Designing an antibody Fv against aspartate 1-decarboxylase

The target, aspartate 1-decarboxylase: MRRWLLKSKLHRARVTGTEKDYEGSISIDAALLSEADIAVGEQVQVVNVTNGERFETYTIEGESRQMELNGAAARLAETGDVIIVISYGLYVKDEQPEPTVLLLDEENRISERE

The starting Fv: VH: QVQLVQSGAEVKKPGASVKVSCKASGYNFRLYPIHWVRQAPGQGLEWMGYIYPIIGKAKYNEKFRGKATMTSDTSASTAYMELSSLRSDDTAVYYCARKAEGSHFMAYWGQGTTVTVSS VL: DIVMTQSPSTLSASVGDRVTITCKASQDVYKYLAWYQQKPGKAPKLLISDASSLQSGVPSRFSGSGSGTEFTLTISSLQPDDFATYFCQQSDDEPYTFGQGTKLEIK

Predicted starting complex, target first:
Amino acid sequence: MRRWLLKSKLHRARVTGTEKDYEGSISIDAALLSEADIAVGEQVQVVNVTNGERFETYTIEGESRQMELNGAAARLAETGDVIIVISYGLYVKDEQPEPTVLLLDEENRISERE
Amino acid sequence: QVQLVQSGAEVKKPGASVKVSCKASGYNFRLYPIHWVRQAPGQGLEWMGYIYPIIGKAKYNEKFRGKATMTSDTSASTAYMELSSLRSDDTAVYYCARKAEGSHFMAYWGQGTTVTVSS
Amino acid sequence: DIVMTQSPSTLSASVGDRVTITCKASQDVYKYLAWYQQKPGKAPKLLISDASSLQSGVPSRFSGSGSGTEFTLTISSLQPDDFATYFCQQSDDEPYTFGQGTKLEIK
Repeated sequence: MRRWLLKSKLHRARVTGTEKDYEGSISIDAALLSEADIAVGEQVQVVNVTNGERFETYTIEGESRQMELNGAAARLAETGDVIIVISYGLYVKDEQPEPTVLLLDEENRISERE
Repeated sequence: QVQLVQSGAEVKKPGASVKVSCKASGYNFRLYPIHWVRQAPGQGLEWMGYIYPIIGKAKYNEKFRGKATMTSDTSASTAYMELSSLRSDDTAVYYCARKAEGSHFMAYWGQGTTVTVSS
Repeated sequence: DIVMTQSPSTLSASVGDRVTITCKASQDVYKYLAWYQQKPGKAPKLLISDASSLQSGVPSRFSGSGSGTEFTLTISSLQPDDFATYFCQQSDDEPYTFGQGTKLEIK
């Protein structure tokens, strides 16, 4: 038996841009993806703390401090919004993962590790 | 293995244009930006900008806006950079490069394309 | 634009020497700084990322340190293969910028 469990979370990221006329994705600072153990192309859940929206998309490599929503997802956020990016993993019954939670500051740099 | 292979050297006259290609292999071309870096003879390195193949979006160092146009062809796994209205001070080696995964630094470089602009 | 200033511009040294190259940023670039080596006619080679992380396949005699605005590259015991030009680069803020280079020459 396998379960989806929280793997990692980028907590309180700031949206740095939106591009509604491109393919759906989220561009995330590549170093943040690595620190959070989120692969490029991985499906993530996004929760917009500012407006209450919740959706899924996939990640692409972003530039330094970038947090950009592309395509249809761009309609669900504005620059400056606070979001949470959540990655889930598929674990076997007896696994007890410790999730990686990274708290970000207003420049999308890591301020705390939980 | 990630590889970036660029088109060959070009000799051009002032006022012409040139299009440099960068063919990528060994990874999912759509998911990683291709950056362009210039090096004039005997000079340092200048970052010119990048193209996102999956988005088709380019972003430019403002110094090169209007001079360079960056595009990609996903079906060919190839990025392009076109330089317009060439001047003698556009003579340089032009590199394409890709960041290492999870990094902001260029681990993978093309071999460079020498563009010489002379009258 | 963030200006990256390297010193010295040229450095003469002998095989076996310890050398240090300094890179100063005009503003805080966090740890988003790299060091590259370049030999004539070749593309740059990434040596160190994130100020201090040694790239795979790079000899351990290379090391980097610093954060914020001041960074150093150290080669603990020069080998013949190390005579080249070295560049720092910040990638904290666009446009990404390189230092002017340090040419390391054999004495």

The site centres on the target's stretch from Y58 to Q66, which includes I60, E61, E63, S64 and R65. Around it lie E19, Y22, E23, D29, E35, V40, E68 and R109. Binder residues are marked VH or VL, unmarked ones belong to the target, and numbering is sequential along each chain.

None of these binders has been made or tested, so all structures and binding effects are predictions. Each design modifies the baseline, the best Fv so far, and its substitutions are kept only if it becomes the new baseline.

1. In CDR-H2, VH K57 forms a salt bridge with E19 and touches Y22, while VL S91 in CDR-L3 has a backbone hydrogen bond to S64. Does VH K57N + VL S91Q reduce affinity? Yes, predicted affinity decreases. The asparagine hydrogen-bonds to Y22 and the glutamine keeps the backbone bond, so the lost salt bridge is a plausible cause.

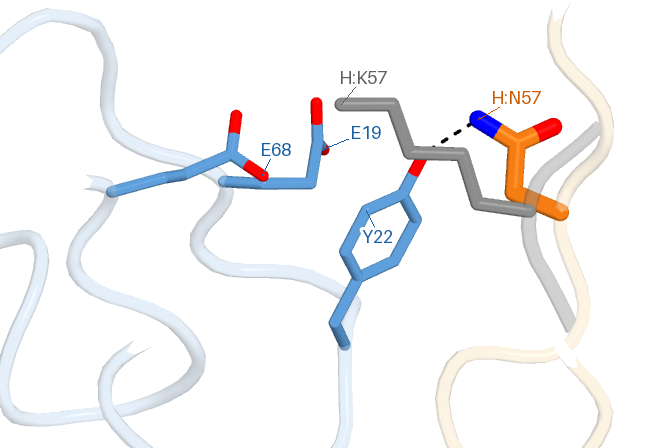
VH K57N beside E19, Y22 and E68, with the old side chain gray, the new one orange and target residues blue. Only one of the repeated predictions is pictured each time, with dashes for its possible hydrogen bonds; the text goes by what most predictions agree on, which may be fewer bonds.

2. In CDR-H1, VH L31 rests on V40 and VH Y32 on E61. Does VH L31V + VH Y32R help or hurt? Neither, in the prediction. The arginine pairs with E61, but losing the V40 contact and the VH R30 salt bridge to E23 may cancel that gain.

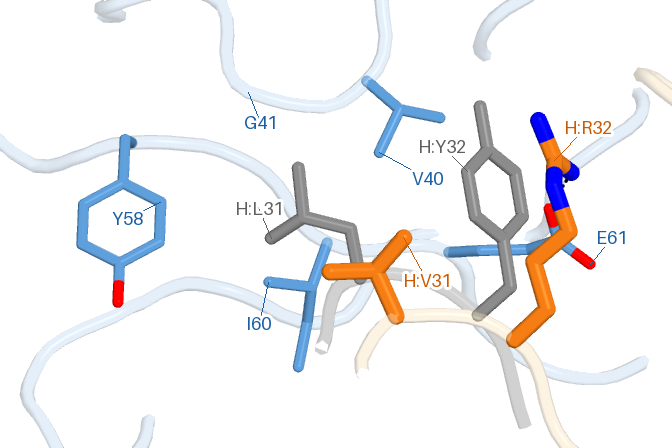
VH L31V + VH Y32R beside V40 and E61.

3. VH I55 lies against Y22 and I60, and VL S91 has its backbone bond to S64. How would you describe the impact of VH I55L + VL S91Y on predicted binding? Negligible, most likely. Both positions keep these contacts and the leucine adds N70, suggesting that a similar aliphatic side chain is tolerated.

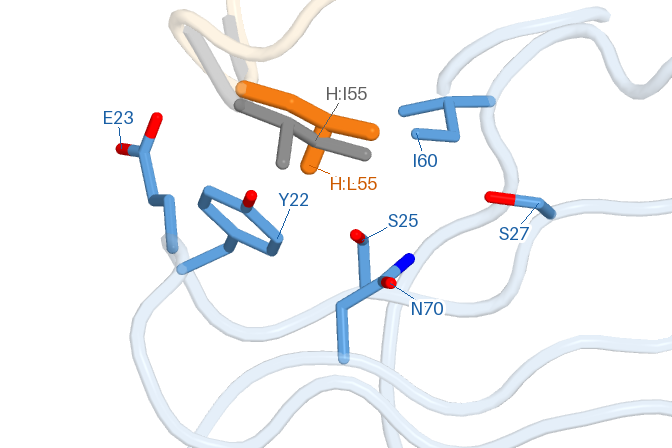
VH I55L beside Y22, I60 and N70.

4. VH Y50 contacts E63, while VH G102 in CDR-H3 only grazes A30, A31 and S34. Does the VH Y50R + VH G102N variant lose affinity? Yes, it is predicted to. The arginine gains a salt bridge to E63 and the asparagine stays peripheral, so the contacts do not explain the loss.

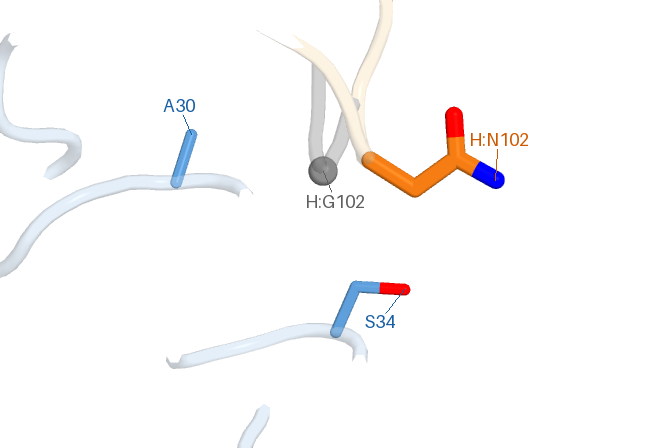
VH G102N near A30 and S34.

5. VH Y52 scarcely reaches E61, and VH K99 in CDR-H3 forms a salt bridge with E63. Does VH Y52T + VH K99R reduce affinity? No, modelled affinity seems steady. The arginine keeps the bridge and hydrogen-bonds to S64 and the G62 backbone. Losses elsewhere, including the VL K31 bridge to E35, may offset this.

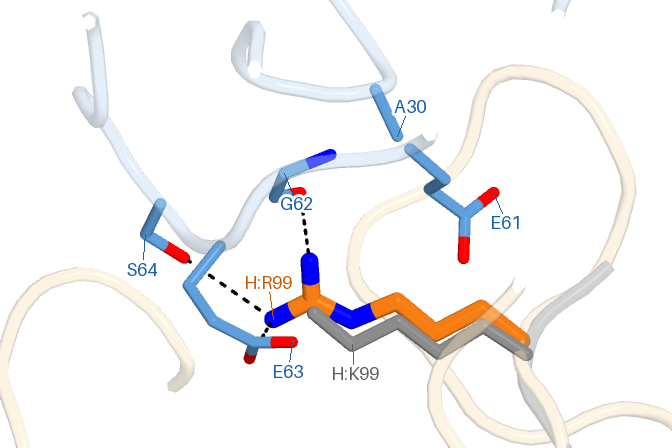
VH K99R beside G62, E63 and S64.

6. VH K99 pairs with E63, and VH G102 skims the helix around A30. Does VH K99E + VH G102P help or hurt? It hurts predicted binding. The proline meets the target's L33, A39, V40 and E61, but the new glutamate sits near E61, where like charges probably repel.

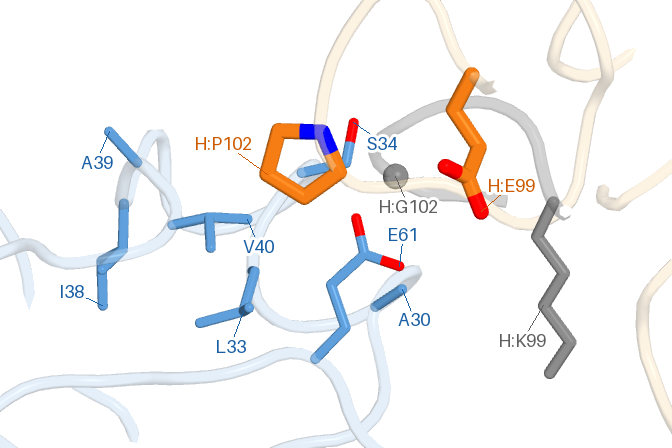
VH K99E + VH G102P near V40 and E61.

7. VH Y52 is at the edge of contact with E61, and VH K99 pairs with E63. What is the expected impact of VH Y52L + VH K99T on binding? Negative, most likely. The leucine touches I60 and the threonine hydrogen-bonds to E61, perhaps too little to replace the longer lysine's interaction.

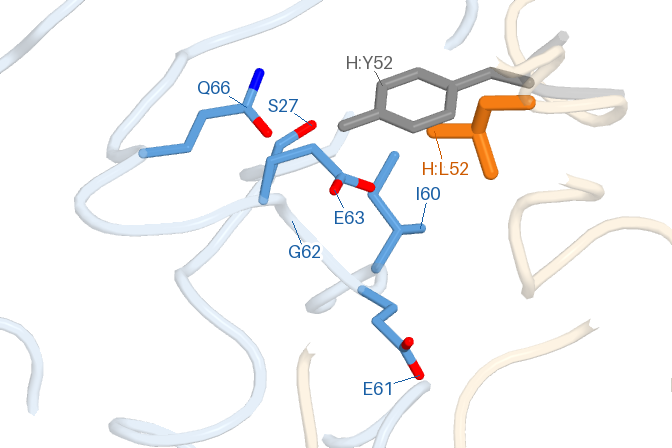
VH Y52L beside I60 and E61.

8. VH P33 in CDR-H1 brushes E61 and E63. VH H104 in CDR-H3 hydrogen-bonds to D29 and touches A30, E63 and S64. Does the VH P33L + VH H104N variant lose affinity? No, it gains predicted affinity and becomes the baseline. The leucine lies against E63 and makes a backbone hydrogen bond to E61, plausibly through the amide hydrogen that proline lacks. The VH L31 backbone also bonds to E61, and the asparagine to D29 and S64. Either substitution could supply the gain.

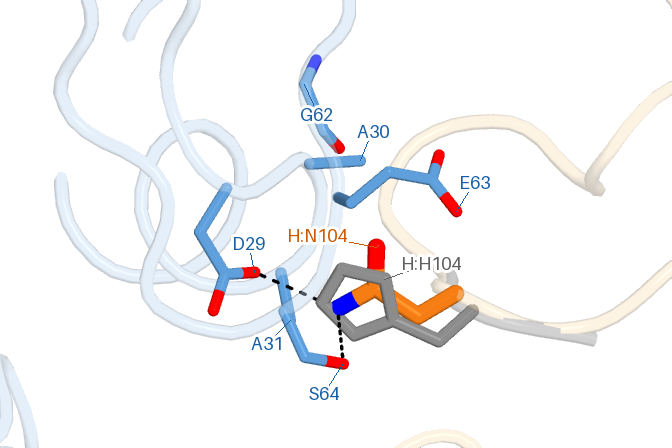
VH H104N beside D29 and S64.

9. VH K57 now forms salt bridges with E19 and E68, and VH N104 hydrogen-bonds to D29 and S64. Does VH K57A + VH N104L reduce affinity? Yes, computed affinity falls. The alanine touches Y22 and the leucine A31, E63 and S64. Nonpolar contact seems a poor exchange for charge pairing and hydrogen bonds here.

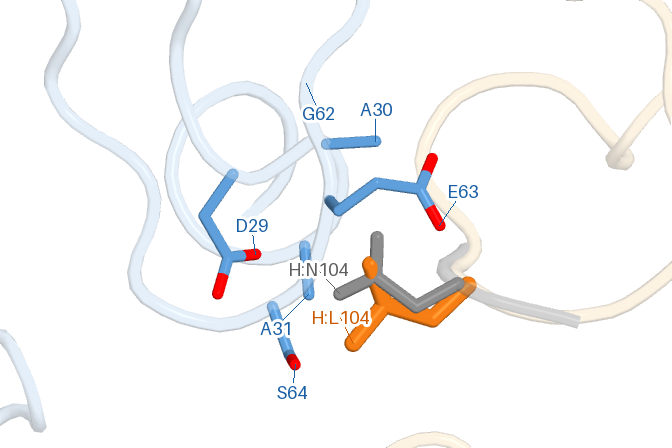
VH N104L beside D29, A31, E63 and S64.

10. VH E101 hardly contacts V40, while VH N104 bonds to D29 and S64. Does VH E101Y + VH N104H help or hurt? It is predicted to hurt. The tyrosine settles against S34, I38, A39 and V40 and bonds to the I38 backbone. The restored histidine bonds only to D29, and its ring may fit less well than asparagine.

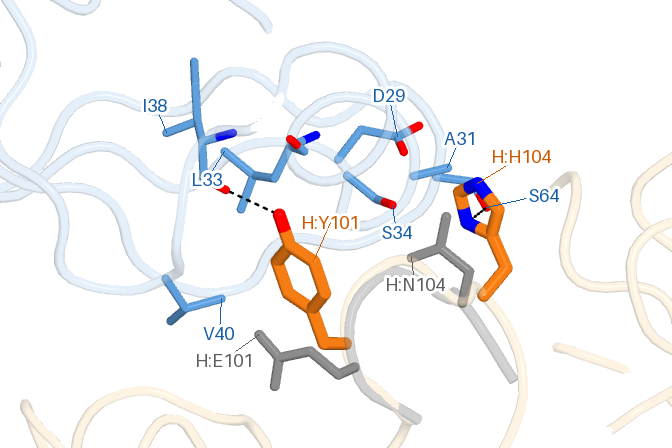
VH E101Y + VH N104H near D29, I38, V40 and S64.

11. In CDR-H2, VH Y52 now touches I60 and hydrogen-bonds to Q66, while VH I54 rests on E23 and Y58. How would you describe the impact of VH Y52Q + VH I54L on predicted binding? Positive, most likely, and this becomes the baseline. The glutamine keeps I60 but gives up Q66, and the leucine adds I60 to its contacts. Better coverage of this hydrophobic patch may be the reason, though neither substitution is tried alone.

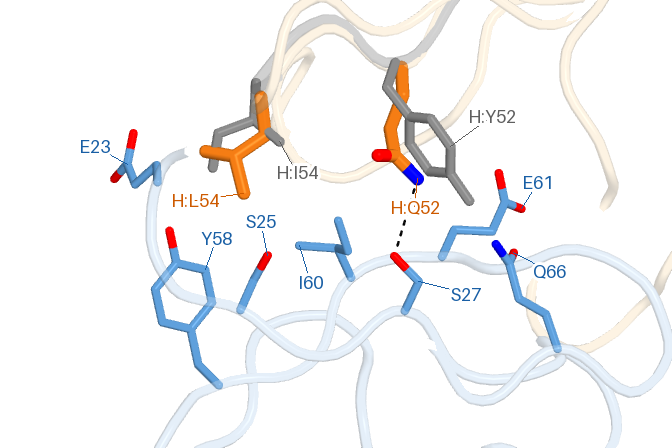
VH Y52Q + VH I54L beside Y58, I60 and Q66.

12. VH L54 covers E23, Y58 and I60, and VL S91 has a backbone bond to S64. Does the VH L54R + VL S91F variant lose affinity? Yes, in the model it does. The phenylalanine keeps the bond, but the arginine retains only I60, suggesting that a flexible, charged side chain covers the patch poorly.

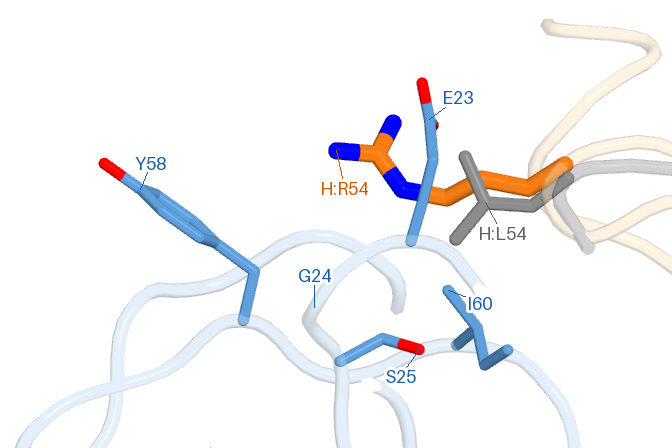
VH L54R beside E23, Y58 and I60.

13. VH L33 has its backbone bond to E61 and touches E63, to which VH H35 hydrogen-bonds. Does VH L33Y + VH H35N reduce affinity? Yes, predicted affinity drops. The tyrosine keeps the leucine's contacts, adds G62 and bonds to Q66, but the asparagine makes no lasting contact. The lost E63 bond or the ring's bulk may be responsible.

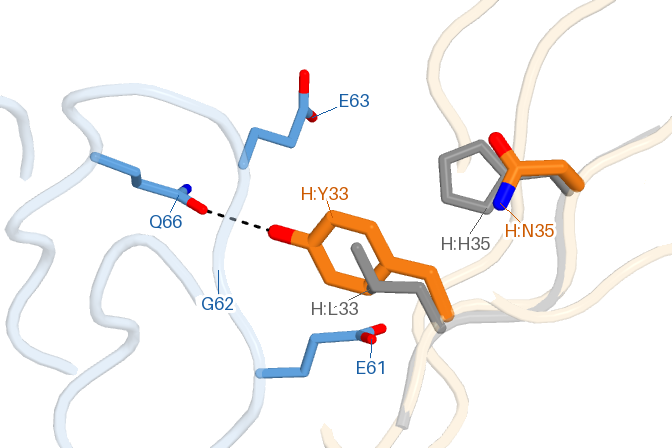
VH L33Y + VH H35N near E61, E63 and Q66.

14. VH K99 touches E61, bonds to the G62 backbone and pairs with E63, while VL S91 has its backbone bond to S64. Does VH K99Y + VL S91A help or hurt? It helps predicted binding, giving a new baseline. The tyrosine lies against E61, and the alanine keeps the backbone bond. E63 gains a salt bridge from VH K59 and a hydrogen bond from VH Y50, and VL D92 adds a backbone bond to S64. This rearrangement may outweigh the lost lysine contacts.

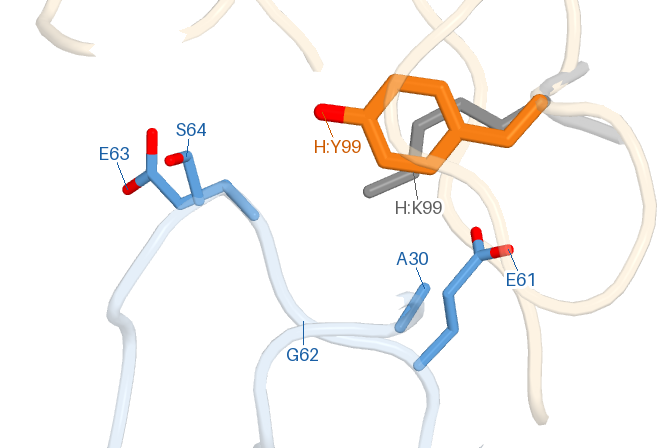
VH K99Y beside E61, G62 and E63.

15. VH L33 bonds to E61 and lies over G62 and E63, while VH I55 touches Y22 and N70. What is the expected impact of VH L33F + VH I55R on binding? Strongly negative, most likely. The phenylalanine adds contact with E61, and the arginine leaves Y22 and N70 to touch E19 and pair with E68. Neighbouring contacts with Y58 and I60 are lost, suggesting disrupted CDR-H2 packing.

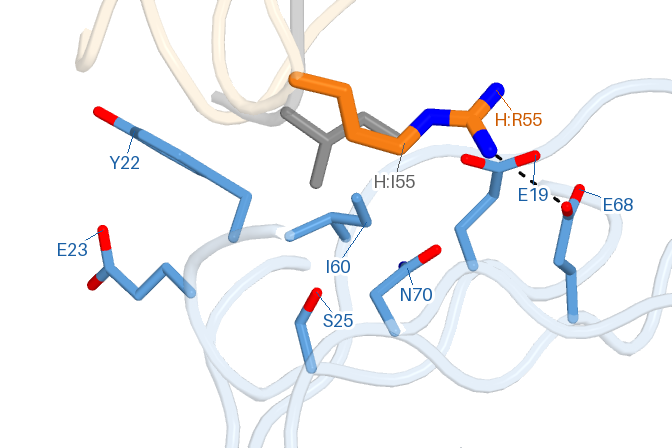
VH I55R near E19, Y22, E68 and N70.

16. VH N104 bonds to D29 and touches S64, while VL E94 sits against the like-charged E63. Does the VH N104T + VL E94L variant lose affinity? No, predicted affinity is preserved, and the baseline stays. The threonine bonds to S64 and the leucine still touches E63. Relief from repulsion may be balanced by lost hydrogen bonds, including that from VL Y96 to E63.

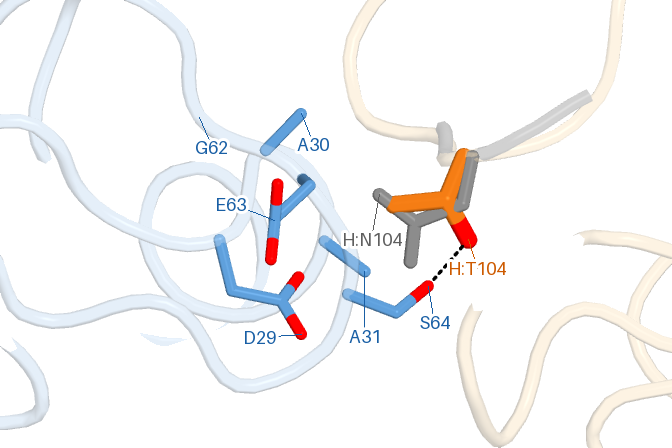
VH N104T beside D29 and S64.

17. VH I55 rests on Y22 and N70, and VL Y96 in CDR-L3 bonds to E63 and touches S64. Does VH I55Y + VL Y96R reduce affinity? Yes, computed affinity falls sharply. The new tyrosine adds I60 and the arginine pairs with E63, but the bridges from VH K57 to E68 and VL D93 to R65 disappear. The new side chains may displace their neighbours.

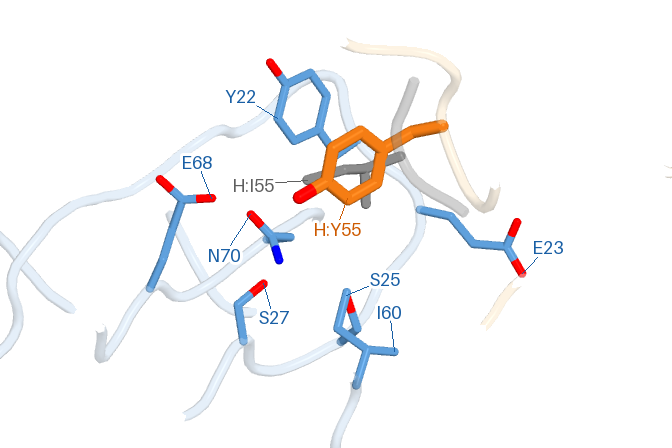
VH I55Y beside Y22, I60 and N70.

18. VH Y32 lies against V40 and E61, and VH L33 against G62 and E63. Does VH Y32L + VH L33V help or hurt? It greatly hurts predicted binding. The new leucine keeps the tyrosine's contacts, while the valine retains only the backbone bond to E61. Valine may be too short to cover E63, which also loses its bonds to VH Y50 and VH K59.

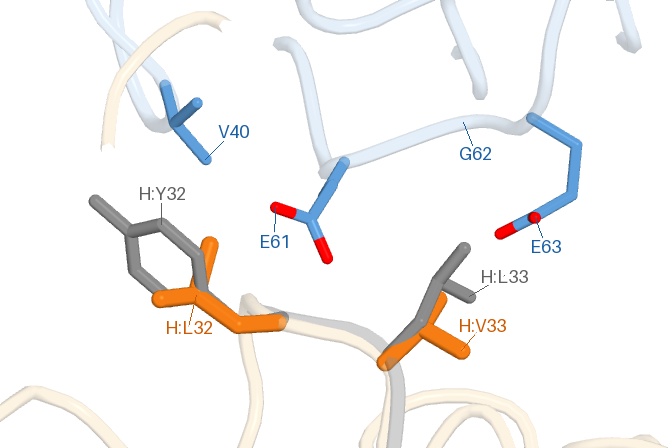
VH Y32L + VH L33V beside V40, E61, G62 and E63.

The best Fv is design 14, which carries VH P33L + VH Y52Q + VH I54L + VH K99Y + VH H104N + VL S91A and is predicted to bind far better than the start.

Its sequence: VH: QVQLVQSGAEVKKPGASVKVSCKASGYNFRLYLIHWVRQAPGQGLEWMGYIQPLIGKAKYNEKFRGKATMTSDTSASTAYMELSSLRSDDTAVYYCARYAEGSNFMAYWGQGTTVTVSS VL: DIVMTQSPSTLSASVGDRVTITCKASQDVYKYLAWYQQKPGKAPKLLISDASSLQSGVPSRFSGSGSGTEFTLTISSLQPDDFATYFCQQADDEPYTFGQGTKLEIK

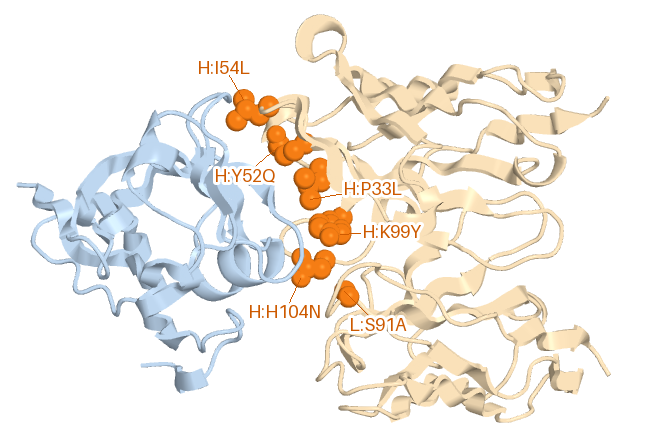
The final complex, with the target pale blue, the binder pale orange and side chains that differ from the start as orange spheres.

What does this target want from a binder? The substitutions come in pairs, so preferences at single positions are inferences. Along E61 to E63, the predictions favor leucine at VH 33, which combines a backbone hydrogen bond with medium-sized packing, and tyrosine at VH 99, with VH Y50, VH K59 and VL Y96 engaging E63. Over Y22, Y58 and I60, they favor aliphatic residues at VH 54 and VH 55, alongside glutamine at VH 52.

The polar surroundings appear to suit lysine at VH 57 for E19 and E68, and a small polar residue at VH 104 for D29 or S64. Alanine suffices at VL 91, while the unchanged VL D92 and VL D93 pair with R65.

The predictions argue against aromatics or valine at VH 33, arginine at VH 54 or VH 55, glutamate at VH 99 and removing the charge at VH 57. Although the site is acidic, no design that introduces arginine improves predicted binding, so fit seems to matter more than an extra salt bridge.